A phenylalanine in a loop of the target lay in the midst of the starting interface, with several of the binder's side chains gathered around it. The target was an oxidoreductase C-terminal domain-containing protein from Actinomycetes, possibly just one domain of it, and the binder was a nanobody of 116 residues. All structures and binding effects here were computed, not measured.

Target sequence: MPYVWSDQFGLKIQVAGRTDLADEVVPLHGDGLDGGPVRGTVVGYFAGGELVAVAAFGAARYLPRYRSLVAAGAGPAAVSAVAGELRSAATR

Starting nanobody: QVQLQESGGGLVQAGGSLRLSCAASGNTSGIAIMGWYRQAPGKEREFVAGIFSRVTWYADSVKGRFTISRDNAKNTVYLQMNSLKPEDTAVYYCAAGEYYSTDDYWGQGTQVTVSS

Predicted complex (target, then binder):
């Protein structure tokens, strides 16, 4: 269930799932969570070891794959493997 | 319906600091994103800072000087403005966006004036 925010906040933000459920938030792509550039950032939201949401900040191309992982309730290992695959694909 | 009320504006000397607040009231359960815009006389309204779920971002002109934060329990967003410059003079507007909506809510604005 992805959706698109207005550009009024200077950035297109898309979210799949419920970020408010999370007990852990991790960077999947980019450096925005750690104070770096926000464009290109993807953040994973975990609750009880399951991916419950993903937020993409100017990074819509990643959302379809992570949306499937949210729907599946994927664990950290599966999410990390997908993140690695997507990073490797981007460098080819 | 959501209502946004800004406060904390005022007159400050260059190099000084101000902290703006924006309190959201009404049906606030659906608010996901909040942020700040500003508009100087004769200029277009411009983005200043945004916050969504622990992620923050800033316009290049304020990066390193301004910090946005949010208190979800109070439905309030803050803008800490440090090292203020005369070019920061503007009316500052709070903005909020809801989940699953393209509608935005706007406050009435608070004046910030930075004297040299």
């Amino acid at each position: 269930m992805p959706y698109v925010w207005s550009d009024q906040f200077g950035l297109k933000i898309q979210v799949a799932g419920r970020t408010d459920l999370a007990d852990e938030v991790v960077p999947l792509h980019g450096d925005g969570l750690d104070g770096g550039p926000v464009r290109g950032t993807v953040v994973g939201y975990f609750a009880g070891g399951e991916l419950v949401a993903v937020a993409a900040f100017g990074a819509a191309r990643y959302l379809p794959r992570y949306r499937s992982l949210v729907a599946a309730g994927a664990g950290p290992a599966a999410v990390s493997a997908v993140a690695g695959e997507l990073r490797s694909a981007a460098t080819r | 319906q959501v209502q946004l009320q800004e406060s904390g504006g005022g007159l400050v000397q260059a190099g000084g600091s101000l902290r703006l607040s924006c309190a959201a009231s009404g049906n606030t359960s659906g608010i996901a994103i909040m942020g700040w815009y500003r508009q100087a006389p004769g200029k277009e309204r411009e983005f200043v800072a945004g916050i969504f779920s622990r992620v923050t971002w800033y316009a290049d002109s304020v990066k390193g000087r301004f910090t946005i934060s949010r208190d979800n329990a109070k439905n309030t967003v803050y803008l800490q403005m440090n090292s203020l410059k005369p070019e920061d003079t503007a009316v500052y507007y709070c903005a909020a966006g809801e989940y699953y909506s393209t509608d935005d809510y706007w406050g009435q604005g608070t004046q910030v004036t930075v004297s040299s």

Numbering runs sequentially along each chain, without an antibody scheme. The phenylalanine was target F9, met by binder I33, Y37, F47 and A95. From CDR2, binder F52, V55 and W57 covered a largely hydrophobic patch that included target I13, V15 and F57. Each variant was built on the current lead, initially this starting design.

Per the model, I33E, G97S and Y99N together probably lowered affinity. In CDR1, I33 had rested against target F9, whereas the glutamate only grazed target I13. In CDR3, S97 lost the glycine's faint touch on F9, and N99 lost the tyrosine's hydrogen bond to target T19. A charge in place of a hydrocarbon beside F9 was a plausible cost, though it was not tested alone.

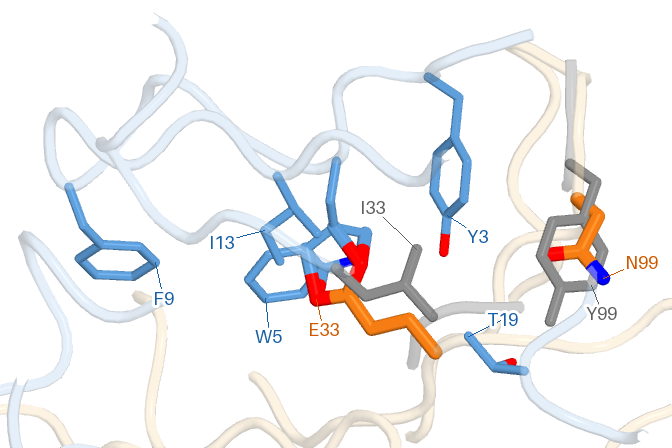
I33E and Y99N near target F9, I13 and T19, with old side chains gray, new ones orange and target residues blue. Dashes in these pictures mark polar contacts in a single prediction; only those that persist from model to model count as bonds in the text.

Once S53M, T56L and S101A were introduced, the predicted interaction stayed about the same. In CDR2, M53 gave up the serine's side-chain hydrogen bond to target Y45, kept the backbone one, and lay against target T19 and Y45. L56 only brushed target G32, and A101 lost a marginal contact with target W5. Added packing may have offset the lost bond, and the edits were not kept.

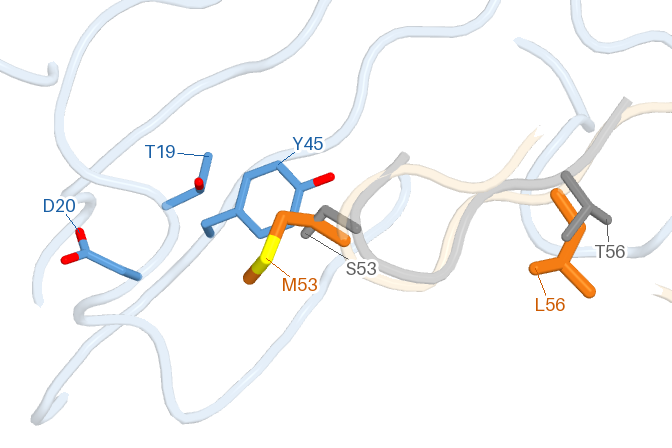
S53M and T56L with target T19, D20 and Y45.

Relative to the current lead, S53L, W57L and S101Y made the predicted interaction weaker, and the binder could no longer be placed reliably. Binder W57 had hydrogen-bonded to the backbone of target F9 while covering target L11, I13 and V38. Leucine has neither the indole's donor nor its breadth, which made W57L the likeliest culprit of the three.

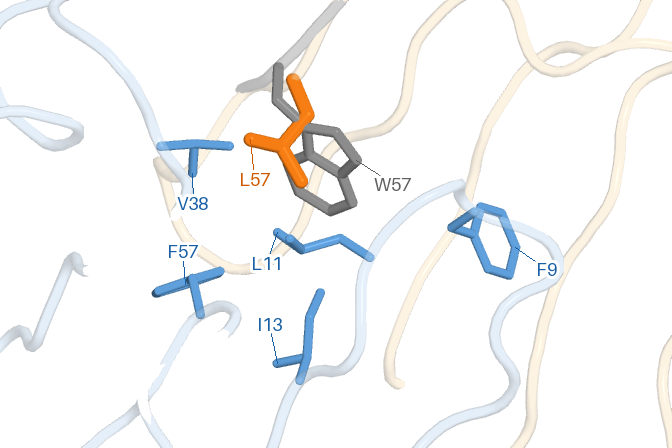
W57L laid onto the earlier pose, with target F9, L11, I13, V38 and F57.

The model suggested that A32L in CDR1 did not alter affinity. The alanine had made no lasting contact, and the leucine reached target V4. Binder R54 and V55 picked up target L33, but R54 lost its packing with target V25 and S53 lost its backbone bond to target Y45. The gains and losses apparently balanced, and the lead was unchanged.

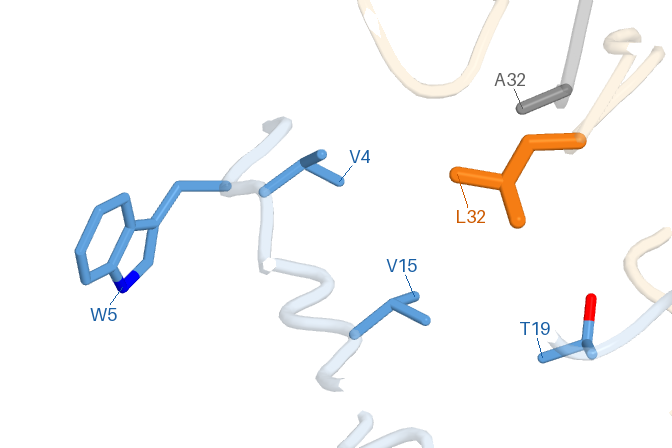
A32L with target V4, W5, V15 and T19.

With Y99L introduced, the modelled interaction persisted essentially unaltered. The tyrosine's hydrogen bond to target T19 gave way to a nonpolar contact with target V4, and binder S53 again lost its backbone bond. The tyrosine hydroxyl therefore seemed replaceable in this setting, though the leucine was not adopted.

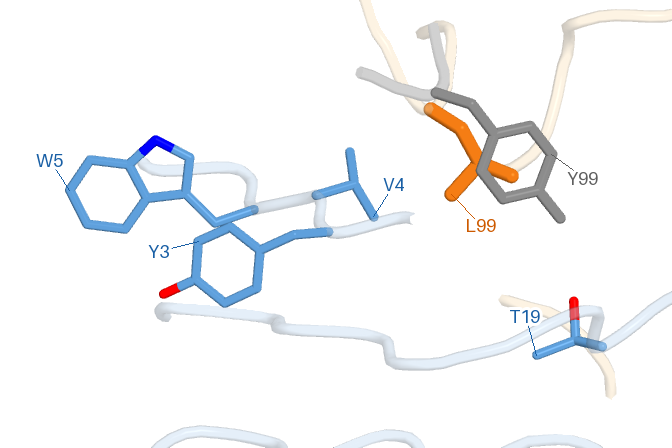
Y99L with target Y3, V4, W5 and T19.

Compared with the current lead, T56D, A95V and Y100F left predicted binding neither stronger nor weaker. Position 56 stayed clear of the target, and V95 met target F9 as the alanine had. F100 traded light touches on target Y3 and W5 for contact with target M1. These modest changes were tolerated but not retained.

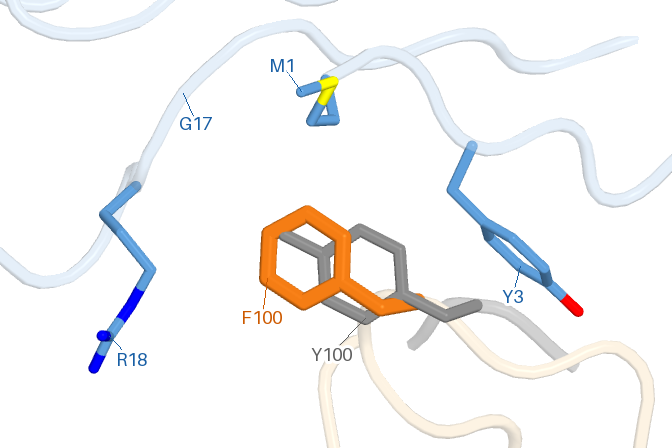
Y100F with target M1, Y3, G17 and R18.

Per the model, E98W in CDR3 probably had little effect on affinity. Neither glutamate nor tryptophan engaged the target steadily, so the large ring apparently had nothing to bury itself against. Elsewhere, binder W57 reached target F57 and binder D104 hydrogen-bonded to target Q8, while the S53 backbone bond was lost. The edit was set aside.

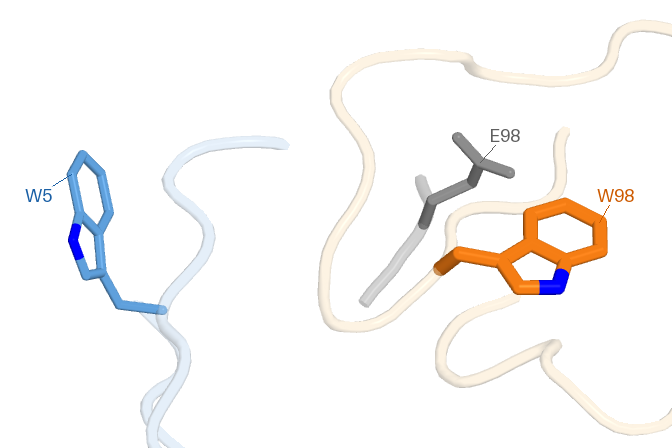
E98W with target W5.

After E98S, Y100H and D104S were introduced, the computed interaction was much as before. S98 made no lasting contact, H100 skimmed target Y3, and S104 hydrogen-bonded to target Q8, which the aspartate had simply leaned on. Binder V55, W57 and Y99 gained packing, but Y37 lost its own against target F9 and the S53 backbone bond disappeared. The lead stood.

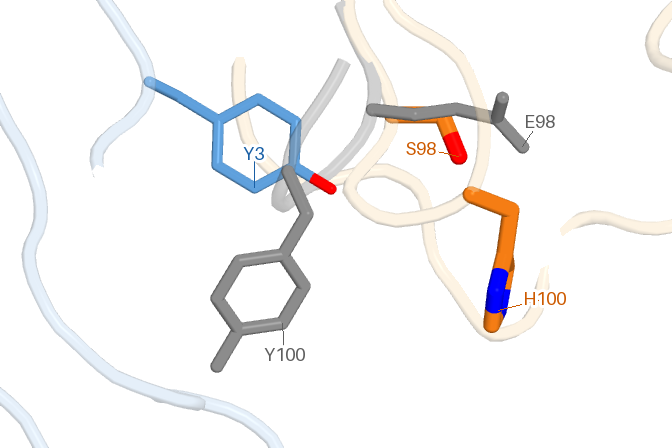
Y100H and E98S beside target Y3, with the old binder laid onto the new pose.

Relative to the current lead, W57Y made the predicted interaction weaker and left the binding mode uncertain. This single edit showed that an aromatic ring with a hydrogen-bond donor was not sufficient. Tyrosine probably could not bond to the backbone of target F9 while also covering target L11, I13 and V38, as the larger indole had.

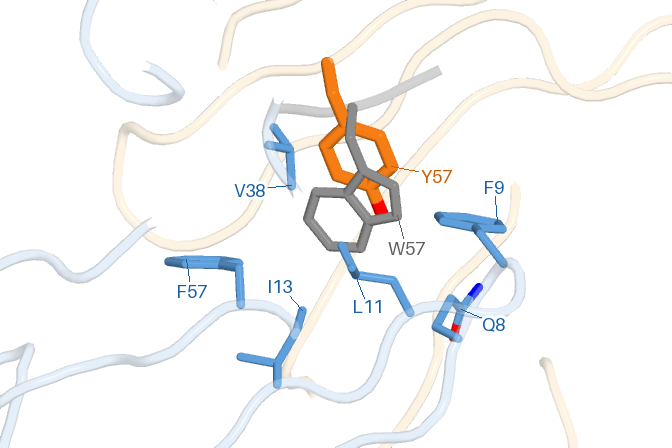
W57Y with target Q8, F9, L11, I13, V38 and F57.

According to the model, F52R, Y99M and D104E probably lowered affinity sharply, and no dependable complex emerged. Binder F52 had sat against target V15, T19 and F57, a mostly nonpolar surface where an arginine's charge would be costly to bury. That was the likeliest cause, although the contacts of Y99 with target T19 and D104 with target Q8 were also at stake.

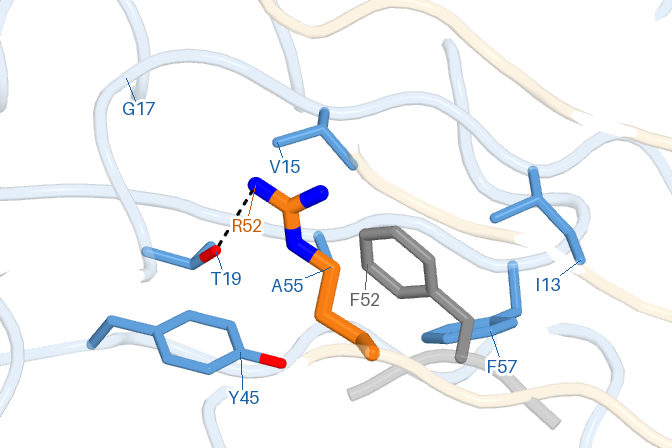
F52R with target I13, V15, G17, T19, Y45, A55 and F57.

Once Y100L was introduced, the predicted interaction held roughly steady. The tyrosine had only skirted target Y3 and W5, and the leucine skirted Y3, while binder S53 lost its backbone bond. Position 100 seemed peripheral in this design, and the edit was not kept.

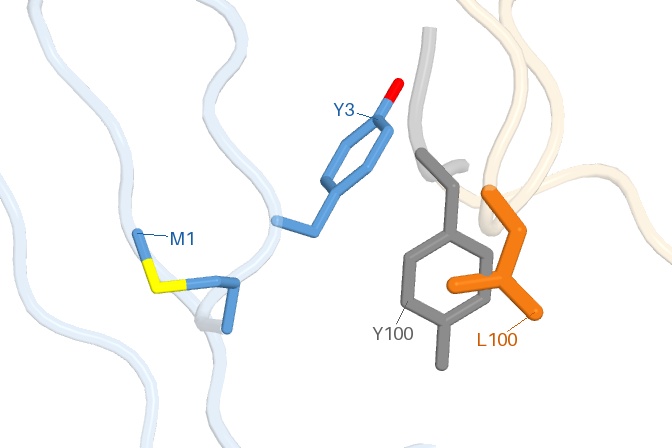
Y100L with target M1 and Y3.

Against the current lead, V55A, Y99S and Y100F made modelled binding weaker, with no well-defined placement. Binder V55 had leaned on target F57, and Y99 had bonded to target T19. Since Y100F had appeared in a neutral variant, suspicion fell on the two shortened side chains, whose effects could not be separated.

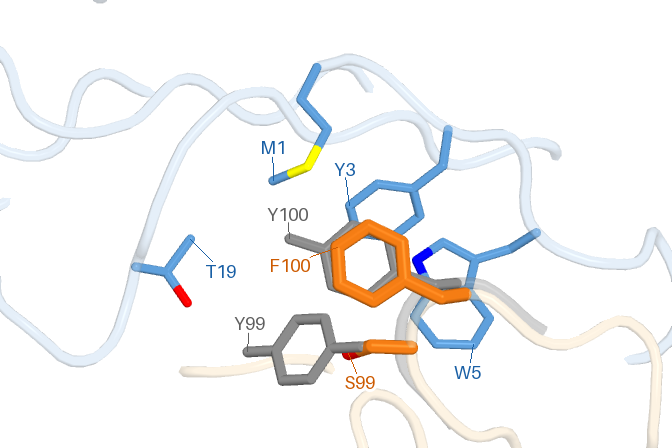
Y100F and Y99S laid onto the earlier pose, with target M1, Y3, W5 and T19.

Per the model, V55Y alone probably lowered affinity by a wide margin, and the binder had no reliable position. The valine had fitted against target F57, close to target L33, V38 and Y45. A tyrosine was presumably too bulky for that space and disturbed the seating of CDR2.

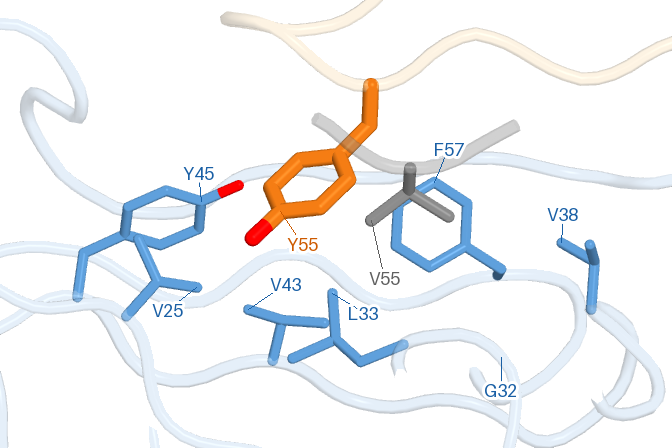
V55Y with target V25, G32, L33, V38, V43, Y45 and F57.

When A32Q, V55Y and D104T were introduced together, the predicted interaction weakened greatly, again without a trustworthy pose. Replacing the valine that met target F57 had already been enough to cause such a drop. Little could thus be learned about binder position 32, previously out of contact, or position 104, beside target Q8.

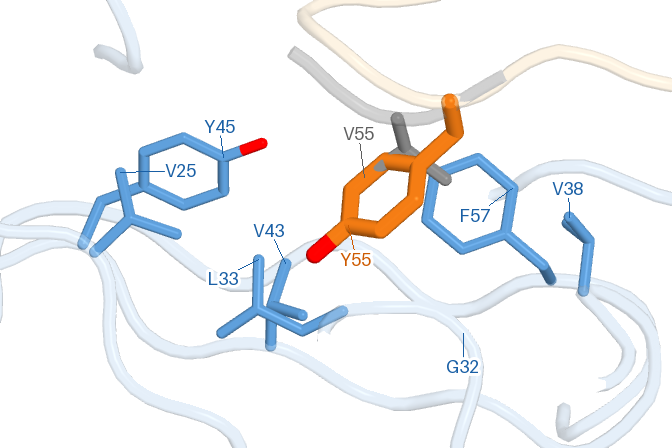
V55Y among target V25, G32, L33, V38, V43, Y45 and F57.

Relative to the current lead, A32L, F52L and G97M made the predicted interaction stronger. M97 stretched across target V4, S6 and F9, where glycine had hardly reached F9. L52 kept the contact with target F57 but relinquished target V15 and T19, and L32 took over V15. Binder V55, W57 and Y99 also gained contacts, though S53 lost its backbone bond. Because A32L alone had been neutral, the gain probably came from the methionine filling empty space, from the two leucines sharing the hydrophobic patch, or both. All three edits were carried forward.

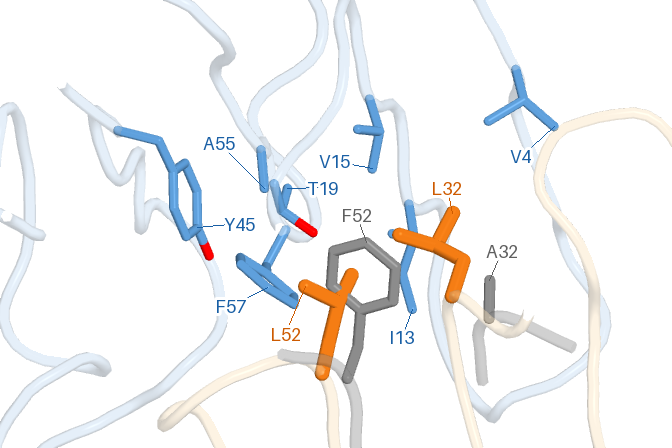
F52L and A32L with target V4, I13, V15, T19, Y45, A55 and F57.

The model indicated that G30D in CDR1 probably boosted affinity. The glycine had made no lasting contact, whereas the aspartate formed a salt bridge with target R18. The backbone of binder S29 also bonded to R18, and binder Y99 settled against target D20. Pairing the arginine with an opposite charge appeared to secure this side of the site, and the variant became the current lead.

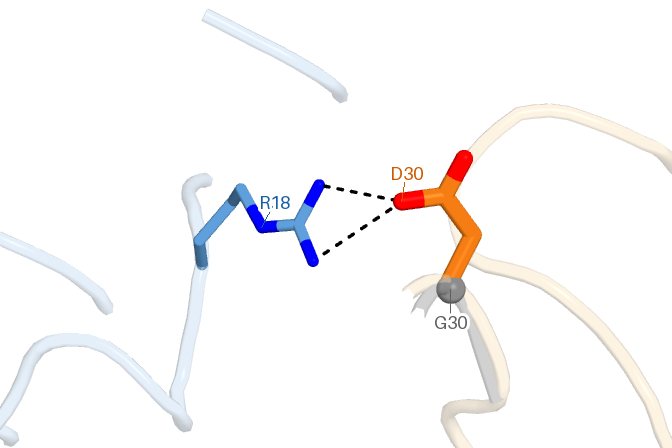
G30D with target R18.

Once R54G, T102P and D104T were introduced, the computed interaction strengthened. P102 lay against target V4, which the threonine had not engaged, and may also have stiffened CDR3. G54 removed an arginine that by then only brushed target V25 and L33, and T104 touched target Q8 and F9 lightly. Binder S53 regained its backbone bond to target Y45 and added a bond to target T19, while W57 lost some packing against F9. No single edit could be credited, and all three were kept.

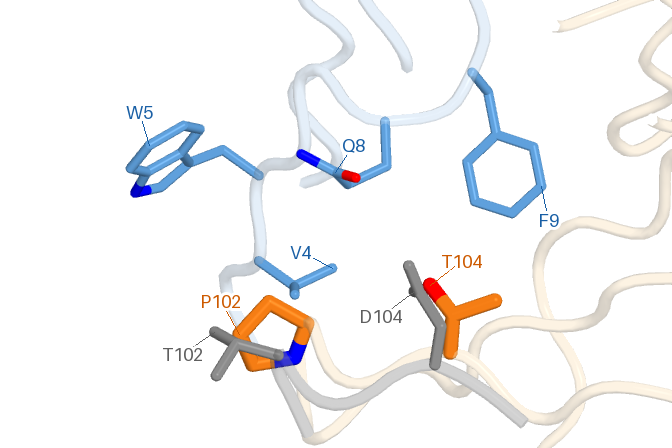
D104T and T102P with target V4, W5, Q8 and F9.

Compared with the current lead, S53P, E98L and Y100G made predicted binding weaker. P53 kept the backbone bond to target Y45 but had no hydroxyl for target T19, and L98 grazed target V4 as the glutamate had. Binder Y100 had by now come to lie on target P2 and hydrogen-bond to target R18, and glycine lost both. The D30 salt bridge and the P102 contact also vanished, suggesting that the once peripheral Y100 had become a support for its neighbors. The variant was dropped.

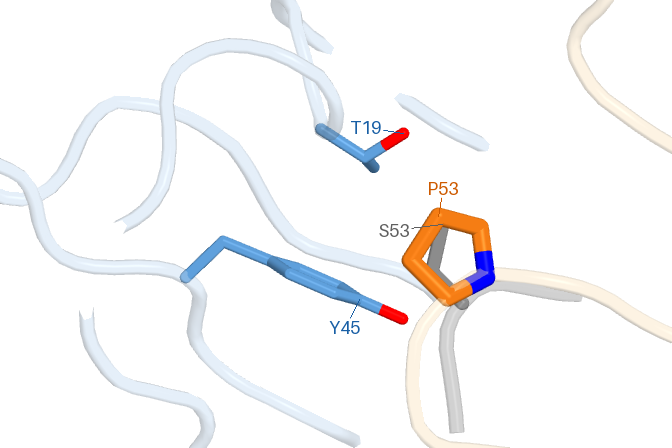
S53P with target T19 and Y45.

The best design overall carried G30D, A32L, F52L, R54G, G97M, T102P and D104T. It was predicted to bind far better than the start, with a confidently modelled interface.

Final nanobody: QVQLQESGGGLVQAGGSLRLSCAASGNTSDILIMGWYRQAPGKEREFVAGILSGVTWYADSVKGRFTISRDNAKNTVYLQMNSLKPEDTAVYYCAAMEYYSPDTYWGQGTQVTVSS

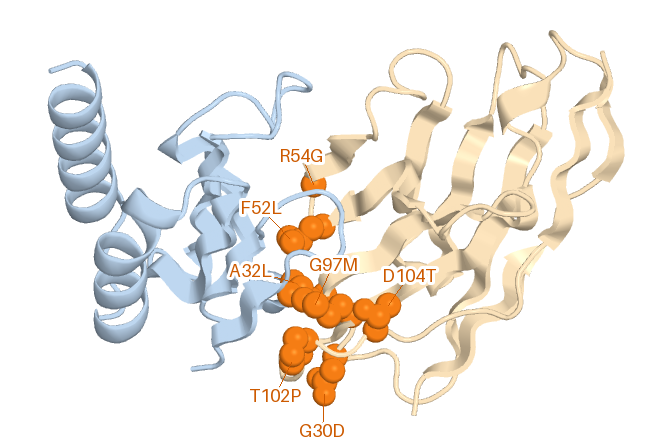
The final complex, with the target pale blue, the binder pale orange and side chains that differ from the start as orange spheres.

The predictions favored a nonpolar enclosure for target F9, built from binder I33, Y37, F47, A95 and M97, with Y37 and W57 bonding to the backbone of the target's loop. Beside it they favored tryptophan at binder position 57, a compact valine at 55, and hydrophobic side chains at 32 and 52 to cover target V15 and F57. The polar side of the site suited an aspartate at binder position 30 facing target R18, a serine at 53 between target T19 and Y45, and tyrosines at 99 and 100, while P102 joined M97 against target V4.

The clearest things to avoid, on these predictions, were a smaller residue at binder position 57 and a bulky ring at 55. Charges at 33 or 52, and much shorter side chains at 55, 99 or 100, also looked unfavorable, though only in combined edits. Changes at 56 and 98, which had little contact with the target, brought no predicted gain.